Scientist: Which surface of our target, a zinc finger protein from Bacillota, does this 65-residue minibinder cover?

The target sequence is MEFVCIVCPNSCKLTVADGEVTGNKCPRGKKFALDEMTCPMRTVCTTVRTVFEDRPVLPVRTSADIPKDKMADCMKIANSVVLNRRVKRGEVIVANLFGTGVNLVSSSDMSENF

The starting binder is SRLMMIADVAAEIAAGLSGKNVAVDDPPFDYEDDFADYIIEELAKIVGISKEELVRRAEEELNRR

Structure prediction before any mutation:
Amino acid sequence: MEFVCIVCPNSCKLTVADGEVTGNKCPRGKKFALDEMTCPMRTVCTTVRTVFEDRPVLPVRTSADIPKDKMADCMKIANSVVLNRRVKRGEVIVANLFGTGVNLVSSSDMSENF
Amino acid sequence: SRLMMIADVAAEIAAGLSGKNVAVDDPPFDYEDDFADYIIEELAKIVGISKEELVRRAEEELNRR
């Protein structure tokens, strides 16, 4: 399996086979490839609905990486939200996803007169 | 960054086109613009239009605001 390492500008092409990593030029690249094979971590970017006519949807994202297999659970939470208040970029929409301390935060300003 | 603002508006457009909240999961990136570019590309795939067209619509909407 091949990955492009994003740890540094070298953008090493990494190959993972039988639990072995090749193509890395530093230990960080090896760790990145192994993490992708074992527990992929992702930032989830989605929208939530609002009651506001000028912004019927608001873009949101997770405040930190979450396991990829939690994405469906994250979407259940996001789909349940109907935001009834104006928020600034970075404001917490849903706190403490799955008890992890990761929040779903606004990625856009929706404050009045801003 | 402006590119990240474009990505945010593109997500709003994609939700409107699909009639539901649309999700993109992305790997951790070191740079915000790489993150934004990835999101836009994935959203374009989901809604079935070119990346260039999605960017054009997002920029138009962002400028209108």
């Amino acid at each position: 399996m091949e990955f492009v390492c994003i740890v540094c500008p070298n953008s090493c092409k990494l190959t993972v086979a039988d639990g072995e990593v090749t193509g890395n030029k530093c230990p960080r690249g090896k760790k990145f490839a192994l993490d992708e094979m074992t527990c992929p971590m992702r930032t989830v970017c989605t929208t939530v609905r609002t009651v506001f006519e000028d912004r019927p949807v608001l873009p949101v994202r997770t405040s930190a990486d979450i396991p990829k297999d939690k994405m469906a659970d994250c979407m259940k939470i996001a789909n349940s939200v109907v935001l009834n208040r104006r928020v600034k970029r970075g404001e917490v929409i849903v706190a403490n996803l799955f008890g992890t301390g990761v929040n779903l935060v606004s990625s856009s300003d929706m404050s009045e007169n801003f | 960054s402006r590119l990240m603002m474009i990505a945010d508006v593109a997500a709003e457009i994609a939700a409107g086109l699909s009639g539901k909240n649309v999700a993109v999961d992305d790997p951790p990136f070191d740079y915000e613009d790489d993150f934004a570019d990835y999101i836009i590309e994935e959203l374009a795939k989901i809604v079935g239009i070119s990346k260039e067209e999605l960017v054009r619509r997002a920029e138009e909407e962002l400028n209108r605001r």

Colleague: It covers an exposed strand edge, target Thr43 to Thr47, flanked by hydrophobic patches and several arginines. The binder pairs its own strand with that edge and rests its first helix on target Val57 and Pro59. All the structures and outcomes here are computed predictions, and none is measured.

Scientist: How does A23V, in the binder's strand, fare?

Colleague: It is inferior by the score to the starting design, our incumbent. Binder Ala23 lies against target Met75, but the valine candidate cannot be placed with confidence, so its contacts offer no explanation.

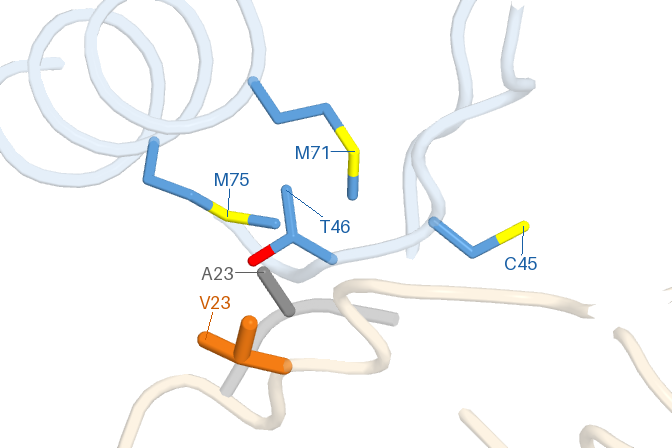
A23V beside target Cys45, Thr46, Met71 and Met75, with the old side chain gray, the new one orange and target residues blue. The close-ups each come from a single predicted structure, whose polar contacts are dashed; the description keeps to bonds found in a majority of the models.

Scientist: And V24Y, next along the strand?

Colleague: That is also inferior. Binder Val24 shares a backbone hydrogen bond with target Cys45, and no reliable pose emerges with tyrosine. The larger ring may disturb the pairing.

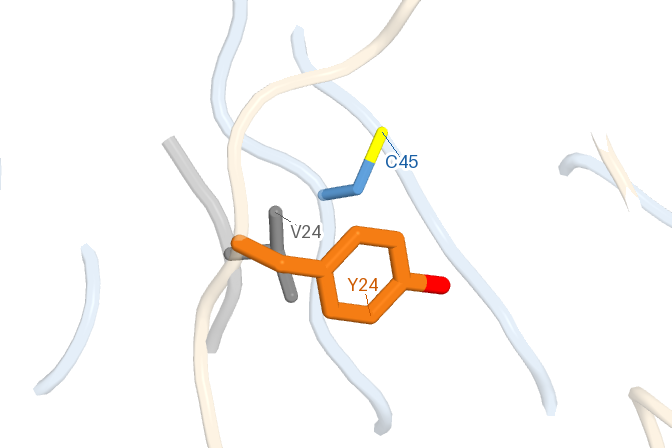
V24Y with target Cys45.

Scientist: What about D8Y in the first helix?

Colleague: By the score, it is inferior. Binder Asp8 forms a salt bridge with target Arg61 and touches Pro59 and Ser107. Tyrosine removes the charge and adds bulk, but its placement is too uncertain to say which matters.

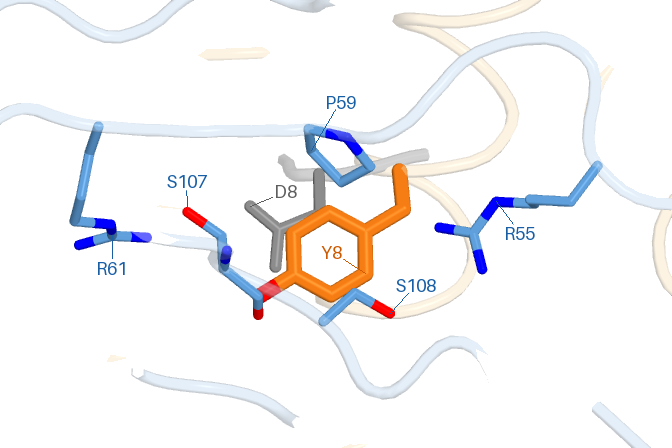
D8Y among target Pro59, Arg61 and Ser107.

Scientist: What does D25K do in the strand?

Colleague: It gives an inferior candidate with no dependable pose. Binder Asp25 rests against target Met71 and forms a salt bridge with Arg42, which would plausibly repel a lysine.

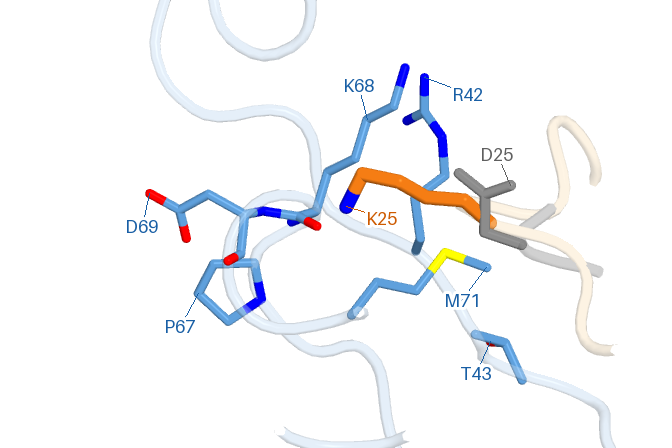
D25K laid onto the earlier pose, near target Arg42, Lys68 and Met71.

Scientist: Suppose D8E comes with the loop mutation P28D?

Colleague: The pair is inferior. Glutamate lengthens the acid facing target Arg61, while aspartate replaces a rigid proline that grazes target Ile6, Met41 and Asp65. The new arrangement is unresolved, and neither mutation can be blamed alone.

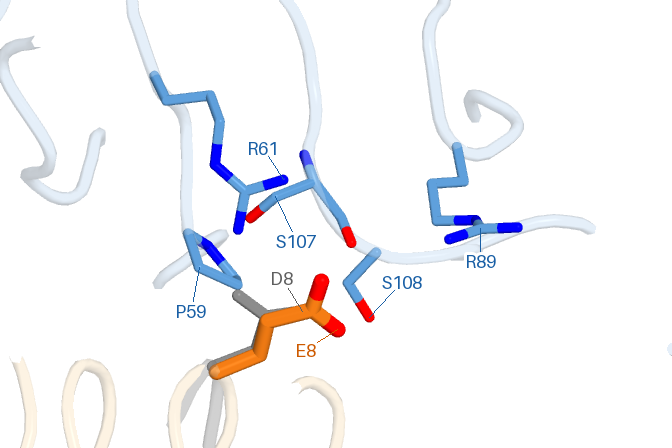
D8E laid onto the earlier pose, near target Pro59, Arg61 and Ser107.

Scientist: And N21H, in the loop before the strand?

Colleague: Inferior by the score, so the start remains the incumbent. Binder Asn21 hydrogen-bonds to target Asn79 and to both the backbone and side chain of Thr47. A histidine ring may not reproduce that geometry, though there is no trustworthy pose to check.

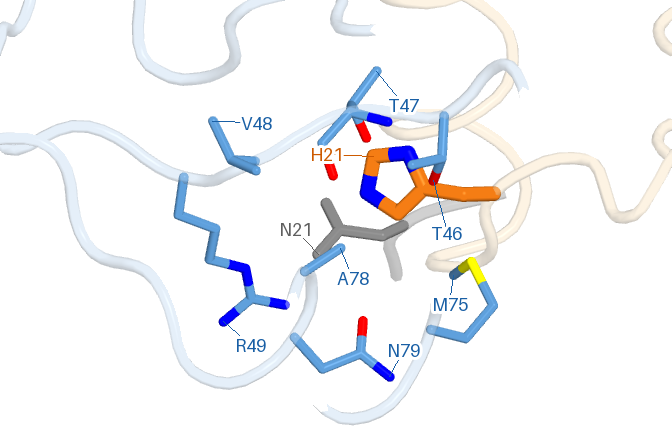
N21H laid onto the earlier pose, near target Thr47 and Asn79.

Scientist: How does A11M, in the first helix, compare?

Colleague: It is superior and becomes the incumbent. Binder Ala11 hardly reaches target Thr47, whereas methionine lies across Cys45, Thr46 and Thr47. Its long, flexible side chain probably fills space that alanine leaves empty. Elsewhere, binder Met4 now meets target Arg61, and the backbone of binder Val22 gains a hydrogen bond to target Thr47.

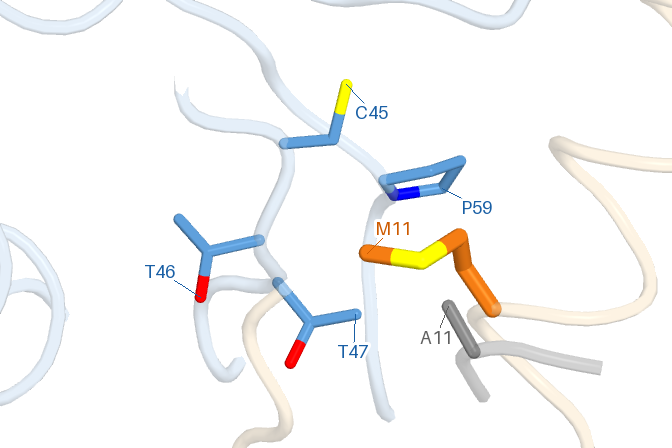
A11M with target Cys45, Thr46, Thr47 and Pro59.

Scientist: What about M5R and G16L together in that helix?

Colleague: This candidate is superior by the score, and both mutations carry forward. Binder Met5 only brushes target Arg89, while Arg5 packs against it, despite the like charges of target Arg89 and Arg61. Binder Leu16 reaches target Val57, where glycine has no steady contact, and binder Met4 leaves target Arg61. Leucine could add hydrophobic burial and steady the helix, but the credit cannot be divided.

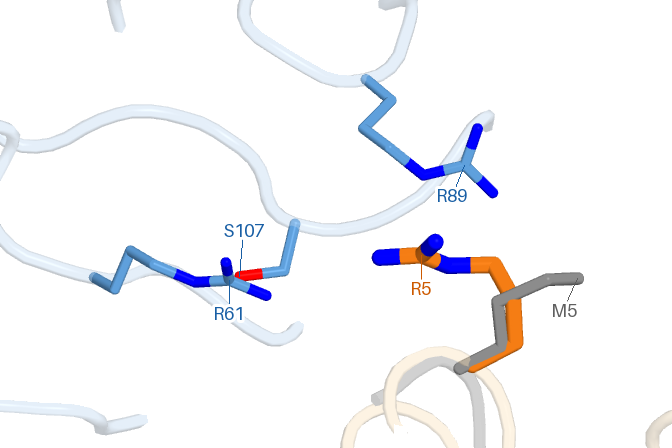
M5R with target Arg61, Arg89 and Ser107.

Scientist: And D30E, in the loop after the strand?

Colleague: It is about level with the incumbent, which stays. Binder Asp30 packs against target Val7 and Arg28 and forms a salt bridge with the latter. Glutamate loses the packing but keeps the bridge, at no evident cost.

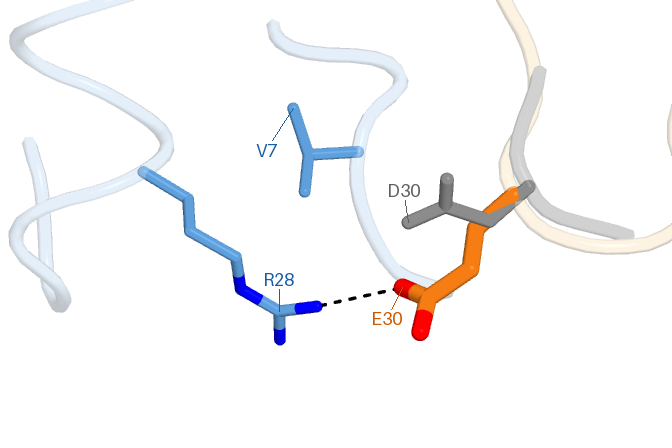
D30E with target Val7 and Arg28.

Scientist: What if D8A accompanies D30E?

Colleague: The score is essentially unchanged, and neither is kept. Binder Ala8 gives up the salt bridge to target Arg61, retains Ser107 and adds Pro59. Binder Glu30 now only skims target Cys8 and Arg28, and binder Arg5 is no longer close to target Arg61. Neither salt bridge looks essential here, although reduced repulsion might mask a loss.

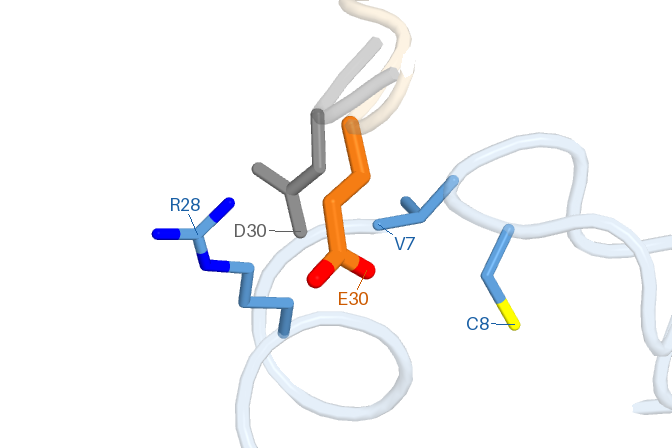
D30E with target Val7, Cys8 and Arg28.

Scientist: How about N21Y with R65H, at the binder's C terminus?

Colleague: That candidate is far inferior. It replaces the amide bonded to target Thr47 and Asn79, along with the arginine lying against target Arg55, and finds no convincing pose. Losing binder Asn21 is a reasonable suspect given N21H, but either mutation could contribute.

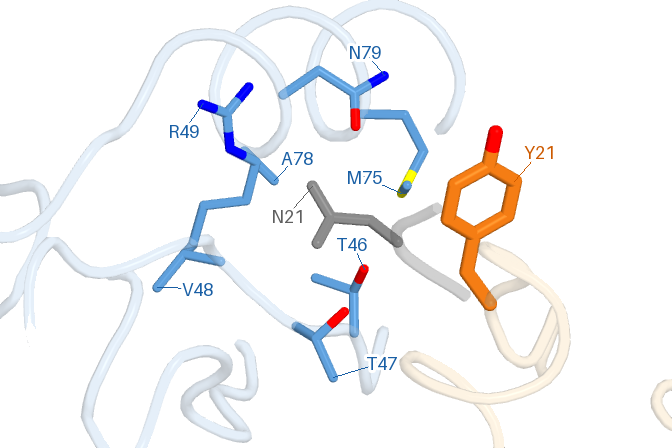
N21Y laid onto the earlier pose, near target Thr47, Ala78 and Asn79.

Scientist: Where does M11T plus the strand mutation V22Q land?

Colleague: Roughly even, so the incumbent holds. Binder Thr11 keeps target Thr46 and Thr47 but loses Cys45. The backbone at binder position 22 still bonds to target Thr46, though no longer to Thr47, and binder Leu16 picks up target Pro56. In this combination, a shorter side chain at 11 seems sufficient.

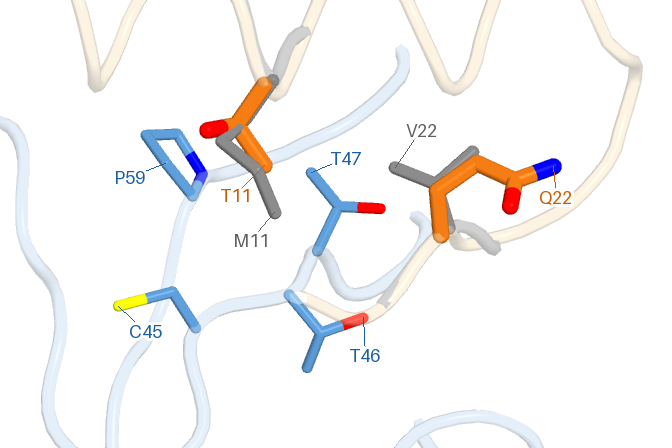
M11T and V22Q with target Cys45, Thr46, Thr47 and Pro59.

Scientist: And V22I with the loop mutation F29V?

Colleague: They about tie with the incumbent and are not adopted. Binder Ile22 also keeps only the backbone bond to target Thr46, and Val29 scarcely reaches target Ile6, on which phenylalanine rests. New contacts from binder Met11 to target Pro59 and binder Leu16 to target Pro56 may compensate.

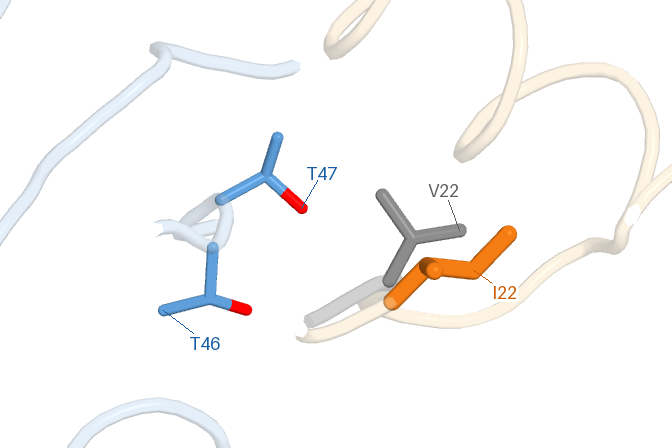
V22I with target Thr46 and Thr47.

Scientist: What does R65W do alone?

Colleague: It is inferior by the score. Binder Arg65 lies against target Arg55 despite their like charges, whereas tryptophan makes only glancing contact with Arg55 and Ser108. Binder Tyr31 loses target Pro9, binder Arg5 moves away from target Arg61, and binder Met11 gains target Pro59. The lost packing may outweigh any relief from repulsion.

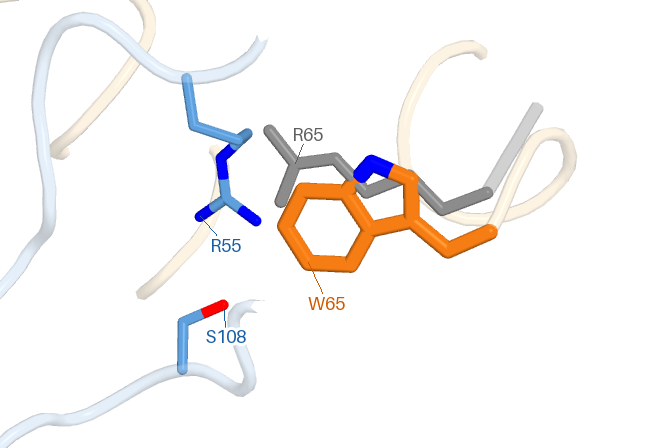
R65W with target Arg55 and Ser108.

Scientist: And E12W, back in the first helix?

Colleague: Inferior by a wide margin. Binder Glu12 forms a salt bridge with target Arg55 and touches Pro59. Tryptophan lies against target Arg55 and Val57 but offers no countercharge. Binder Arg5 also parts from target Arg61 and Arg89, and binder Pro27 from target Arg42, suggesting that the lost charge or added bulk unsettles the wider interface.

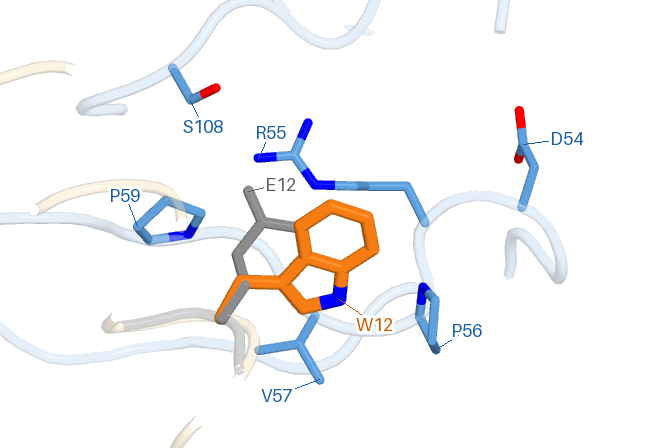
E12W with target Arg55, Val57 and Pro59.

Scientist: How does D26V, at the end of the strand, fare?

Colleague: It is far superior by the score and takes over as incumbent. Aspartate and valine make the same backbone hydrogen bond with target Thr43, so the new contacts lie elsewhere. Binder Val22 pairs backbone to backbone with target Thr47, binder Asp25 forms a salt bridge with target Lys68, and binder Pro28 meets target Phe32. Being beta-branched, valine favors a strand much more than aspartate does, which may settle the whole segment against the target.

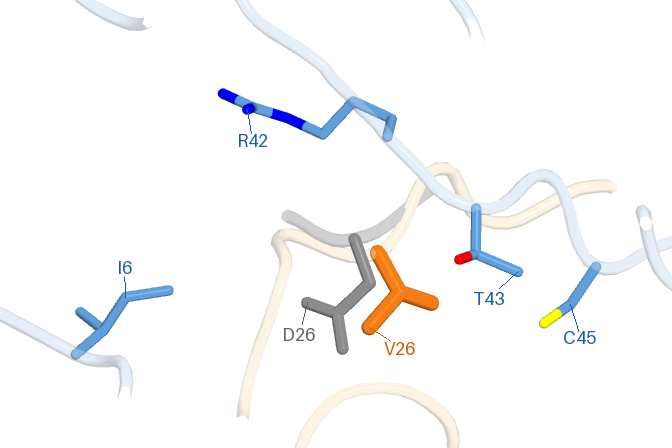
D26V with target Ile6, Arg42, Thr43 and Cys45.

Scientist: What about its neighbor, D25A?

Colleague: It makes no appreciable difference, and aspartate stays. Alanine still touches target Arg42 and Met71 but forfeits the bridge to Lys68. The acid seems dispensable here, so D25K may suffer from its added positive charge, although the backgrounds differ.

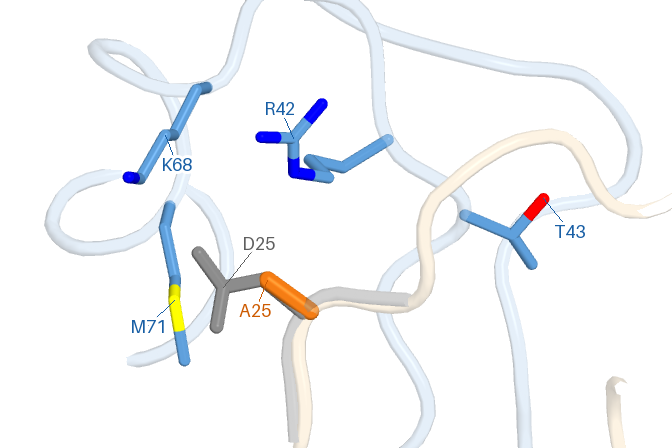
D25A with target Arg42, Lys68 and Met71.

Scientist: And A23Y?

Colleague: It is on a par with the incumbent and is not retained. Tyrosine keeps alanine's contact with target Met75 and adds Thr46. Binder Met11 gains target Pro59 and binder Glu12 gains target Val57, but binder Val22 loses its bonds to target Thr47. Since a large ring fits, size alone is unlikely to explain A23V, which arises in a different background.

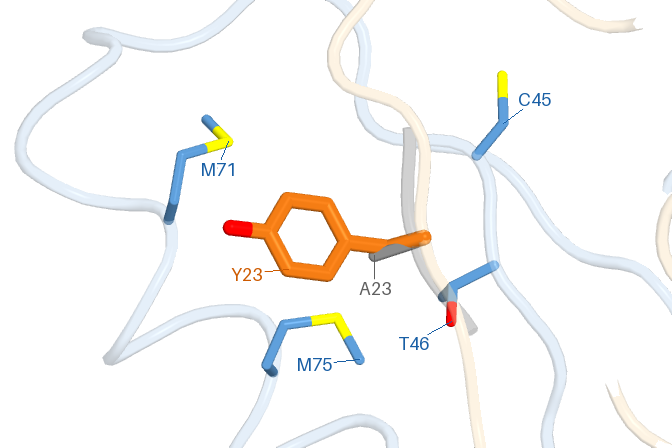
A23Y with target Thr46, Met71 and Met75.

Scientist: Which candidate ranks highest overall?

Colleague: The one carrying M5R, A11M, G16L and D26V. It is far superior to the start by the score, and its interface is confidently predicted.

Its sequence is SRLMRIADVAMEIAALLSGKNVAVDVPPFDYEDDFADYIIEELAKIVGISKEELVRRAEEELNRR

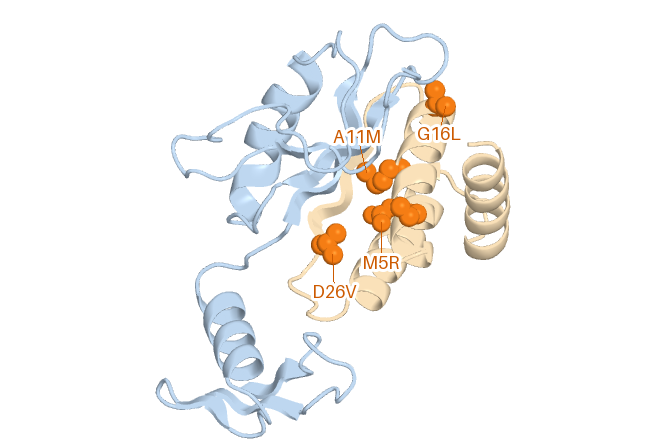
The whole final complex, with the target pale blue, the binder pale orange and side chains that differ from the start as orange spheres.

Scientist: So what does this target want from a binder?

Colleague: The predictions favor a strand whose backbone at binder positions 22, 24 and 26 pairs with target Thr47, Cys45 and Thr43, with strand-forming valine rather than aspartate at 26. They favor a side chain at 11 that reaches the same strand, such as methionine, and Arg5 with Leu16, taken together, against target Arg89 and Val57. Binder Phe35 and Ile39 also cover target Cys45, though no candidate varies them.

The polar residues to preserve appear to be binder Asn21, a compact amide for target Thr47 and Asn79, and binder Glu12, an acid for target Arg55. Salt bridges from binder positions 8, 25 and 30 look more negotiable. The predictions disfavor tryptophan at 12 or 65 and rings at 21, as well as tyrosine at 8 or 24, valine at 23 and lysine at 25 in the starting design.